# Designing a minibinder against a Caenorhabditis doublecortin domain-containing protein

Target sequence, possibly a single domain: MKPTKKPVLVVVKGGDRVGEPVPTYLAEIHGKASFKLPRVAQYIRFVKNEDNEFFDQQVILLCGAKIQTECGFWKSLQTGKVYSEGVTSYDKNKGALVIKNMGPGDFGMYSSAGVGGKFYNVQEKPASG

Starting binder: QSKQDREDARQLRELRKITARLVKILMKDKDLKKSSESQKQRLRELAKAAKIVLKTDDSTKLQKVAGALADLWIDVAKN

This is the structural model for those sequences.
């Protein structure tokens, strides 16, 4: 029986950027966000406040044929508070998580639970001049 | 190109903040009381990995470690 080997991460000398950057979707308040993440039953997000600082971590359990209650809304893992703004769903045809009617609390880093290391950054679109 | 480089650097900083925050959250006494010994052992392993990866500019490794920490947090929250 082999002992479980701890992960050995190679530190890249020089500190240069390596790997794939997190993709970004630019969305507007009251607009729609549609960004590609692997399809799972549960999603995680790390949301930012007005000062662009992460203040909460939230999960959503998407509703489906086998999951019809306690689903369809973001909930704080820390406080249990439910966020029912916007409508979050998955578009199987586009392979995308979709949020309609974006609010200030919907901006941040999104990920598919259990898939390991697939993030999508959702940022507020800069104002046009 | 310089706009993309600045955005990439910002996202690396954000990944580092998420990673560090997840370790801090999981190590709180309240959350630690809820964790099984297997979950505590996994946290120790991921915290060591985070210490290493937080010193790098490797977005892929940062995402993998942050993802594993987030998954552990969901697992602990079910206790």
């Amino acid at each position: 029986m082999k002992p479980t080997k701890k992960p050995v991460l190679v530190v890249v000398k020089g500190g240069d950027r390596v790997g794939e950057p997190v993709p970004t979707y630019l969305a507007e308040i009251h607009g729609k966000a549609s960004f590609k993440l692997p399809r799972v039953a549960q999603y995680i997000r790390f949301v930012k406040n007005e000062d662009n600082e992460f203040f909460d971590q939230q999960v959503i359990l998407l509703c489906g044929a086998k999951i019809q209650t306690e689903c369809g809304f973001w909930k704080s893992l820390q406080t249990g508070k439910v966020y029912s703004e916007g409508v979050t769903s998955y578009d199987k045809n586009k392979g995308a998580l979709v949020i309609k009617n974006m609010g200030p609390g919907d901006f941040g880093m999104y990920s598919s639970a259990g898939v390991g290391g697939k993030f999508y950054n959702v940022q507020e679109k800069p104002a046009s001049g | 190109q310089s706009k993309q480089d600045r955005e990439d650097a910002r996202q690396l900083r954000e990944l580092r903040k998420i990673t560090a925050r997840l370790v801090k959250i999981l190590m709180k006494d309240k959350d630690l009381k809820k964790s099984s010994e297997s979950q505590k052992q996994r946290l120790r392993e991921l915290a060591k990995a985070a210490k290493i990866v937080l010193k790098t500019d490797d977005s892929t490794k940062l995402q993998k470690v942050a993802g594993a920490l987030a998954d552990l947090w969901i697992d602990v929250a079910k206790n």

All structures here, and all gains, losses and unchanged outcomes, are computed estimates rather than measurements.

## Contacts along helices 1 and 3

Round 1. What happens on changing binder glutamate 14 to lysine and isoleucine 18 to asparagine? In helix 1, Glu14 forms a salt bridge with target Lys48 and touches Phe54; Ile18 rests against target Phe46, Phe54 and Met109.

Prediction: Predicted affinity is far lower than for the parent, the best design so far. No reliable pose emerges, plausibly through charge repulsion and lost hydrophobic contact.

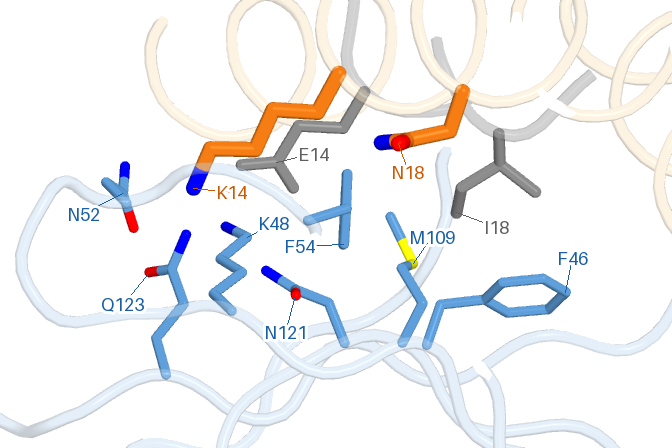
Lys14 and Asn18 (orange) overlay the parent's side chains (gray) near target Phe46, Lys48 and Phe54 (blue). Throughout, dashed lines are the polar contacts of just the one model drawn; the discussion ignores those that don't recur across predictions.

Round 2. What about threonine 60 to alanine and alanine 70 to leucine, in helix 3? Thr60 hydrogen-bonds to target Glu20's backbone; Ala70 meets target Ile44.

Prediction: The pair is predicted to be very damaging. Leu70 reaches target Ile44 and Phe46, but Ala60 only grazes target Glu20, and backbone bonds to target Val18 disappear. Added bulk may displace the helix.

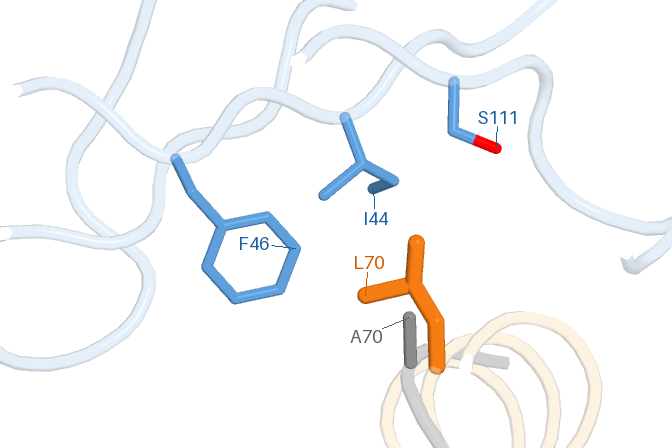
Alanine 70 to leucine, beside target Ile44 and Phe46.

Round 3. How do glutamate 14 to alanine, glutamate 45 to glutamine, lysine 48 to leucine and isoleucine 74 to alanine fare? Glu14 pairs with target Lys48, and Ile74 contacts target Gln42, Ile44 and Val59. Binder positions 45 and 48, in helix 2, lack steady contacts.

Prediction: This is a much poorer predicted binder. Both alanines scarcely reach the target, suggesting that shortening these side chains sacrifices useful contact.

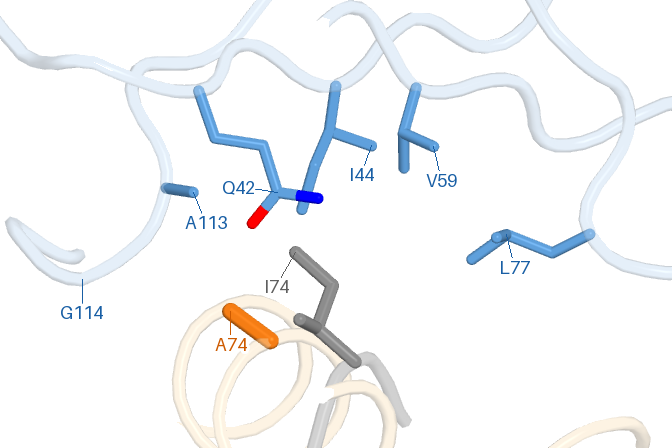
Isoleucine 74 to alanine, beside target Gln42, Ile44 and Val59.

Round 4. What follows from glutamate 7 to tyrosine, leucine 22 to alanine, glutamine 63 to asparagine and alanine 66 to leucine? Glu7 skims target Thr24, Leu22 touches target Phe46, and Gln63 hydrogen-bonds to target Glu20. Both Gln63 and Ala66 meet target Phe119.

Prediction: The substitutions are predicted to impair binding severely, leaving no dependable pose. Crowding at target Phe119 could contribute.

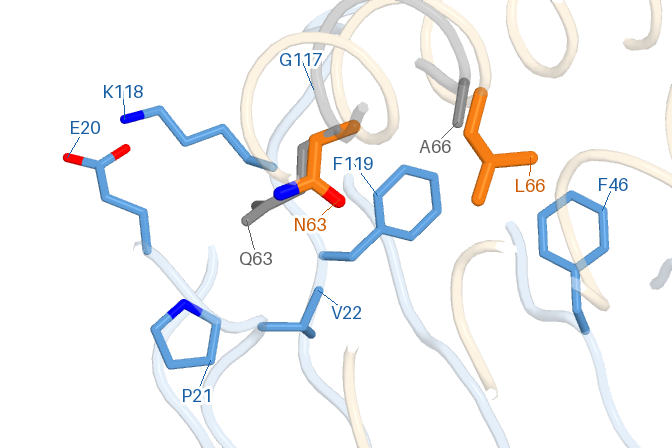
Glutamine 63 to asparagine and alanine 66 to leucine, near target Glu20 and Phe119.

Round 5. What of glutamate 7 to methionine, glutamate 14 to lysine, threonine 60 to glutamine and lysine 61 to proline? Glu14 and Thr60 bond to target Lys48 and Glu20, respectively; Glu7 is peripheral, and Lys61 has no steady partner.

Prediction: Predicted affinity is much lower, and the binder's placement is uncertain. Proline may distort helix 3, while Lys14 may repel target Lys48.

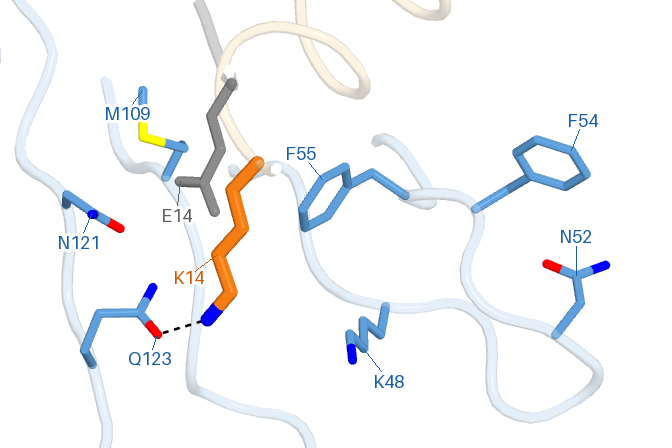
Glutamate 14 to lysine, near target Lys48 and Phe54.

## The middle of helix 3 and the end of helix 1

Round 6. What comes of lysine 17 to leucine, leucine 22 to tyrosine, threonine 56 to histidine and glycine 67 to glutamate? Lys17 brushes target Phe54, Leu22 meets target Phe46, and Gly67 grazes target Gly117 and Phe119. Loop residue Thr56 lacks steady contacts.

Prediction: The set is predicted to be highly damaging, with no convincing pose. Burying a charge at position 67 is one possible cost.

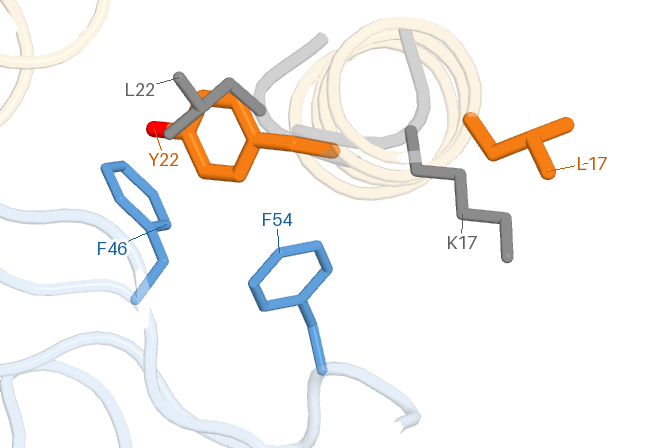
Substituted Leu17 and Tyr22, overlaid on the parent's pose near target Phe46 and Phe54.

Round 7. How about arginine 21 to leucine, alanine 49 to isoleucine, alanine 70 to leucine and aspartate 71 to methionine? Arg21 and Asp71 hydrogen-bond to the target backbone at Phe55 and Gly114, respectively. Ala70 touches target Ile44; Ala49 has no steady partner.

Prediction: A far poorer predicted binder results, without a settled pose. Leu70 is a suspect shared with round 2, though never tested alone.

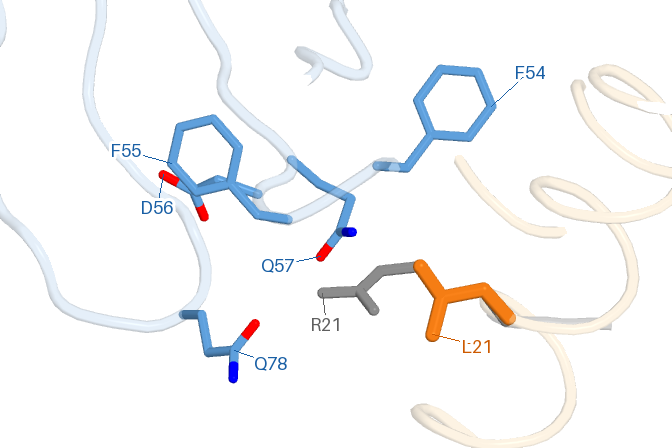
Arginine 21 to leucine, overlaid on the parent's pose near target Phe55 and Gln57.

Round 8. What do lysine 28 to leucine and glycine 67 to tryptophan do? Lys28 just reaches target Gln78; Gly67 lies near target Gly117 and Phe119.

Prediction: They are predicted to impair binding greatly. No trustworthy pose is found, perhaps because tryptophan exceeds the available space.

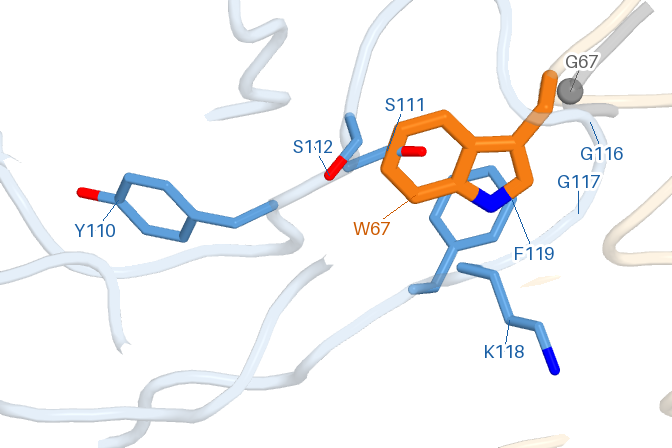
Glycine 67 to tryptophan, overlaid on the parent's pose near target Ser111, Gly117 and Phe119.

## The binder loop and the helix faces

Round 9. What is the effect of leucine 22 to asparagine and aspartate 58 to asparagine? Leu22 contacts target Phe46, and loop residue Asp58 contacts target Val18.

Prediction: The pair is predicted to be tolerated, but is not kept. Asn58 still touches target Val18, and Asn22 hydrogen-bonds to target Gln57, possibly offsetting the lost hydrophobic contact.

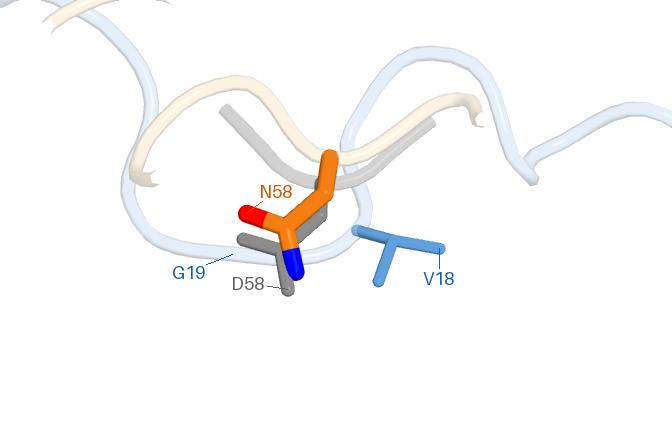
Aspartate 58 to asparagine, beside target Val18 and Gly19.

Round 10. What about glutamate 7 to aspartate and leucine 15 to glycine? Glu7 skims target Thr24, Asn121 and Gln123; Leu15 leans on target Val22.

Prediction: Predicted affinity is far lower, with no clear pose. Glycine removes a hydrophobic side chain and probably loosens helix 1.

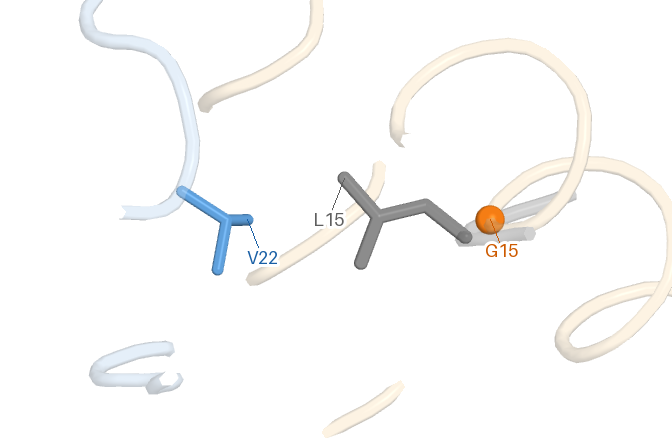
Leucine 15 to glycine, overlaid on the parent's pose near target Val22.

Round 11. How do threonine 56 to serine, aspartate 57 to threonine, glycine 67 to phenylalanine and alanine 77 to tryptophan fare? Asp57 shares a backbone hydrogen bond with target Val18, while Thr56 lacks steady contacts. Gly67 and Ala77 brush target Phe119 and Leu77, respectively.

Prediction: Together they are predicted to be very damaging. The pose is unresolved; two added aromatic side chains may keep helix 3 from seating.

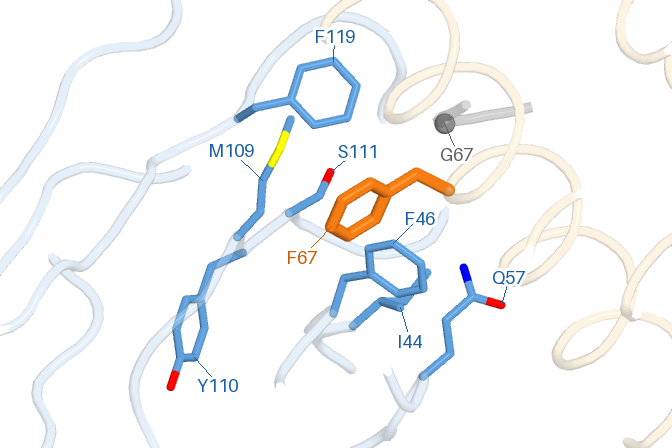
Glycine 67 to phenylalanine, with target Ile44, Phe46 and Phe119.

Round 12. What follows from glutamate 14 to alanine, serine 59 to threonine, alanine 70 to threonine and aspartate 71 to asparagine? Their target partners include, in order, Lys48, Val18, Ile44 and Gly114.

Prediction: The variant is a much poorer predicted binder and cannot be placed reliably. Branched threonines may fit badly, but no contacts establish the cause.

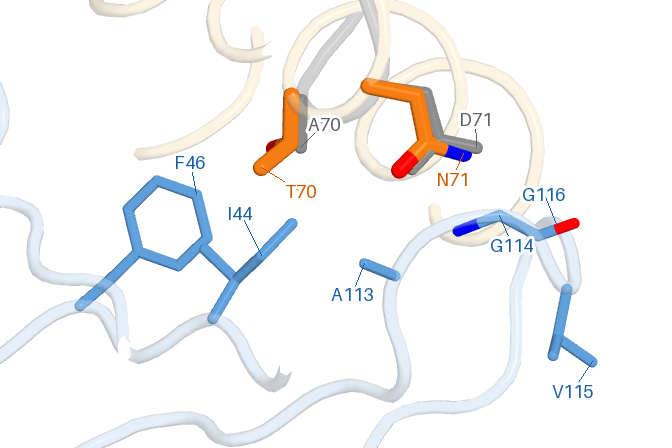
Substituted Thr70 and Asn71, overlaid on the parent's pose near target Ile44 and Gly114.

Round 13. What of leucine 22 to valine and glutamine 63 to alanine? Leu22 touches target Phe46; Gln63 bonds to target Glu20's backbone and lies against target Val22, Gly117 and Phe119.

Prediction: The pair is predicted to impair binding sharply, and no firm pose remains. Since position 22 accepts asparagine in round 9, losing Gln63 seems the likelier cause.

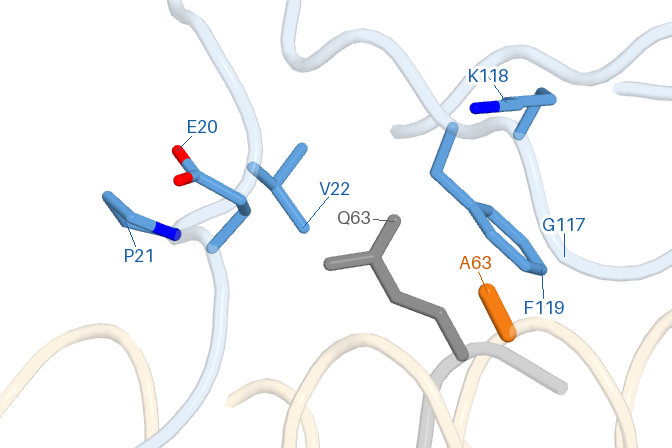
Glutamine 63 to alanine, overlaid on the parent's pose near target Glu20, Val22 and Phe119.

## The target surface from Met109 to Asn121

Round 14. What comes of glutamate 14 to methionine and glycine 67 to histidine? In the parent, still the starting design, Glu14 contacts target Lys48 and Phe54, and Gly67 grazes target Gly117 and Phe119.

Prediction: The pair is predicted to be advantageous and is carried forward. Met14 lies against target Met109. His67 hydrogen-bonds to target Ser111 and the backbones of Ser112 and Gly117, and touches Phe119. Its compact, polar ring may suit this site better than glutamate, phenylalanine or tryptophan.

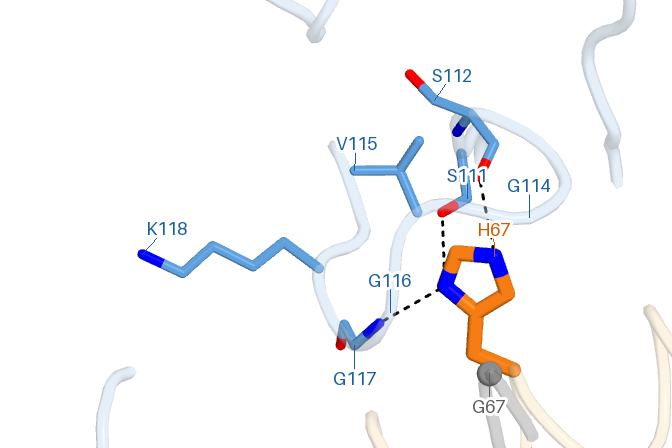
Glycine 67 to histidine, among target Ser111, Ser112 and Gly117.

Round 15. What do glutamine 4 to methionine, glutamine 11 to asparagine, arginine 21 to glutamine and aspartate 71 to tyrosine do? In this parent, Gln11 hydrogen-bonds to target Val22 and Thr24, Arg21 to target Gln78, and Asp71 to target Gly114. Gln4 has no steady partner.

Prediction: Predicted affinity is higher, and all four enter the parent. Asn11 keeps both bonds and adds one to target Asn121. Gln21 meets target Phe54 and bonds to Phe55's backbone, Tyr71 covers target Ala113 and Gly114, and Met4 stays unengaged. A closer fit seems likely, though no single substitution can be credited.

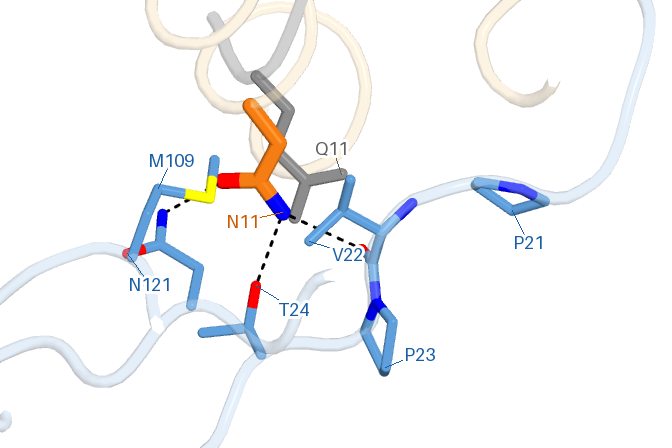
Glutamine 11 to asparagine, beside target Val22, Thr24 and Asn121.

Round 16. What happens with methionine 14 to glutamate and threonine 19 to valine? Met14 now touches target Phe55, Met109 and Asn121; Thr19 lacks steady contacts.

Prediction: Predicted affinity is about the same, so the parent stays. Glu14 touches target Phe55 and hydrogen-bonds to target Asn121, while Val19 finds no partner. This hints that His67 matters more than Met14 in round 14.

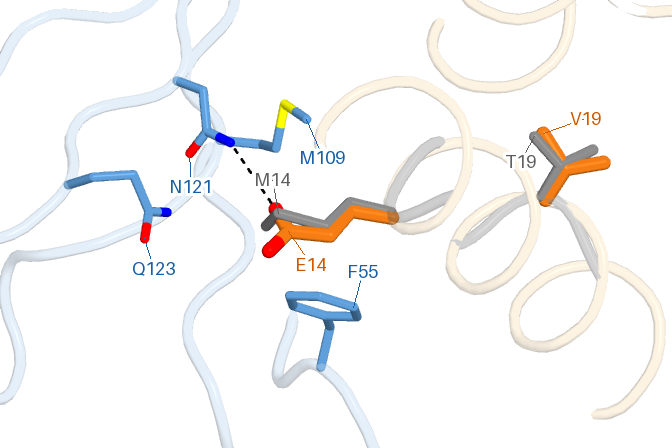
Methionine 14 to glutamate and threonine 19 to valine, with target Phe55, Met109 and Asn121.

## The whole interface

The best design comes from round 15 and is a far better predicted binder than the start. It carries Met4, Asn11, Met14, Gln21, His67 and Tyr71.

Final binder: QSKMDREDARNLRMLRKITAQLVKILMKDKDLKKSSESQKQRLRELAKAAKIVLKTDDSTKLQKVAHALAYLWIDVAKN

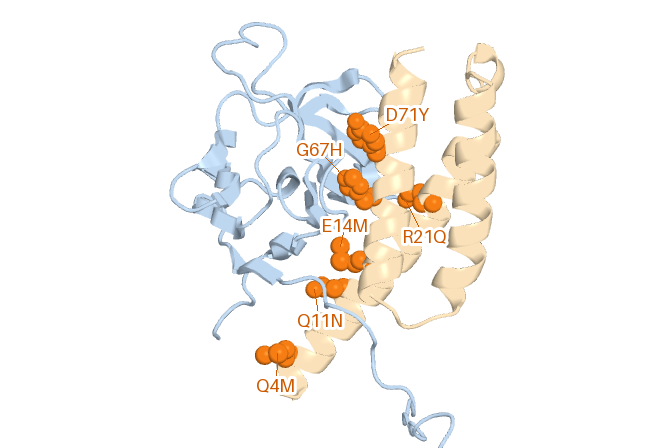
The final complex shows the target in pale blue, the binder in pale orange and substituted side chains as orange spheres.

On helix 1, the predictions favor hydrophobic Leu15 and Ile18 against the target patch of Val22, Phe46, Phe55 and Met109, flanked by hydrogen-bonding amides at binder positions 11 and 21. Positions 14 and 22 can accept either hydrophobic or suitable polar side chains.

On helix 3, they favor Ser59, Thr60 and Gln63 bonding to the target backbone around Glu20, small residues at 66 and 70, and histidine at 67. Larger Tyr71, Trp73 and Ile74 cover target Gly114, Leu77 and Ile44, respectively.

They disfavor lysine at binder position 14, glycine at 15, asparagine at 18, proline at 61, shorter side chains at 63 and 74, and glutamate, phenylalanine or tryptophan at 67. Each preference is tentative, because every round combines substitutions.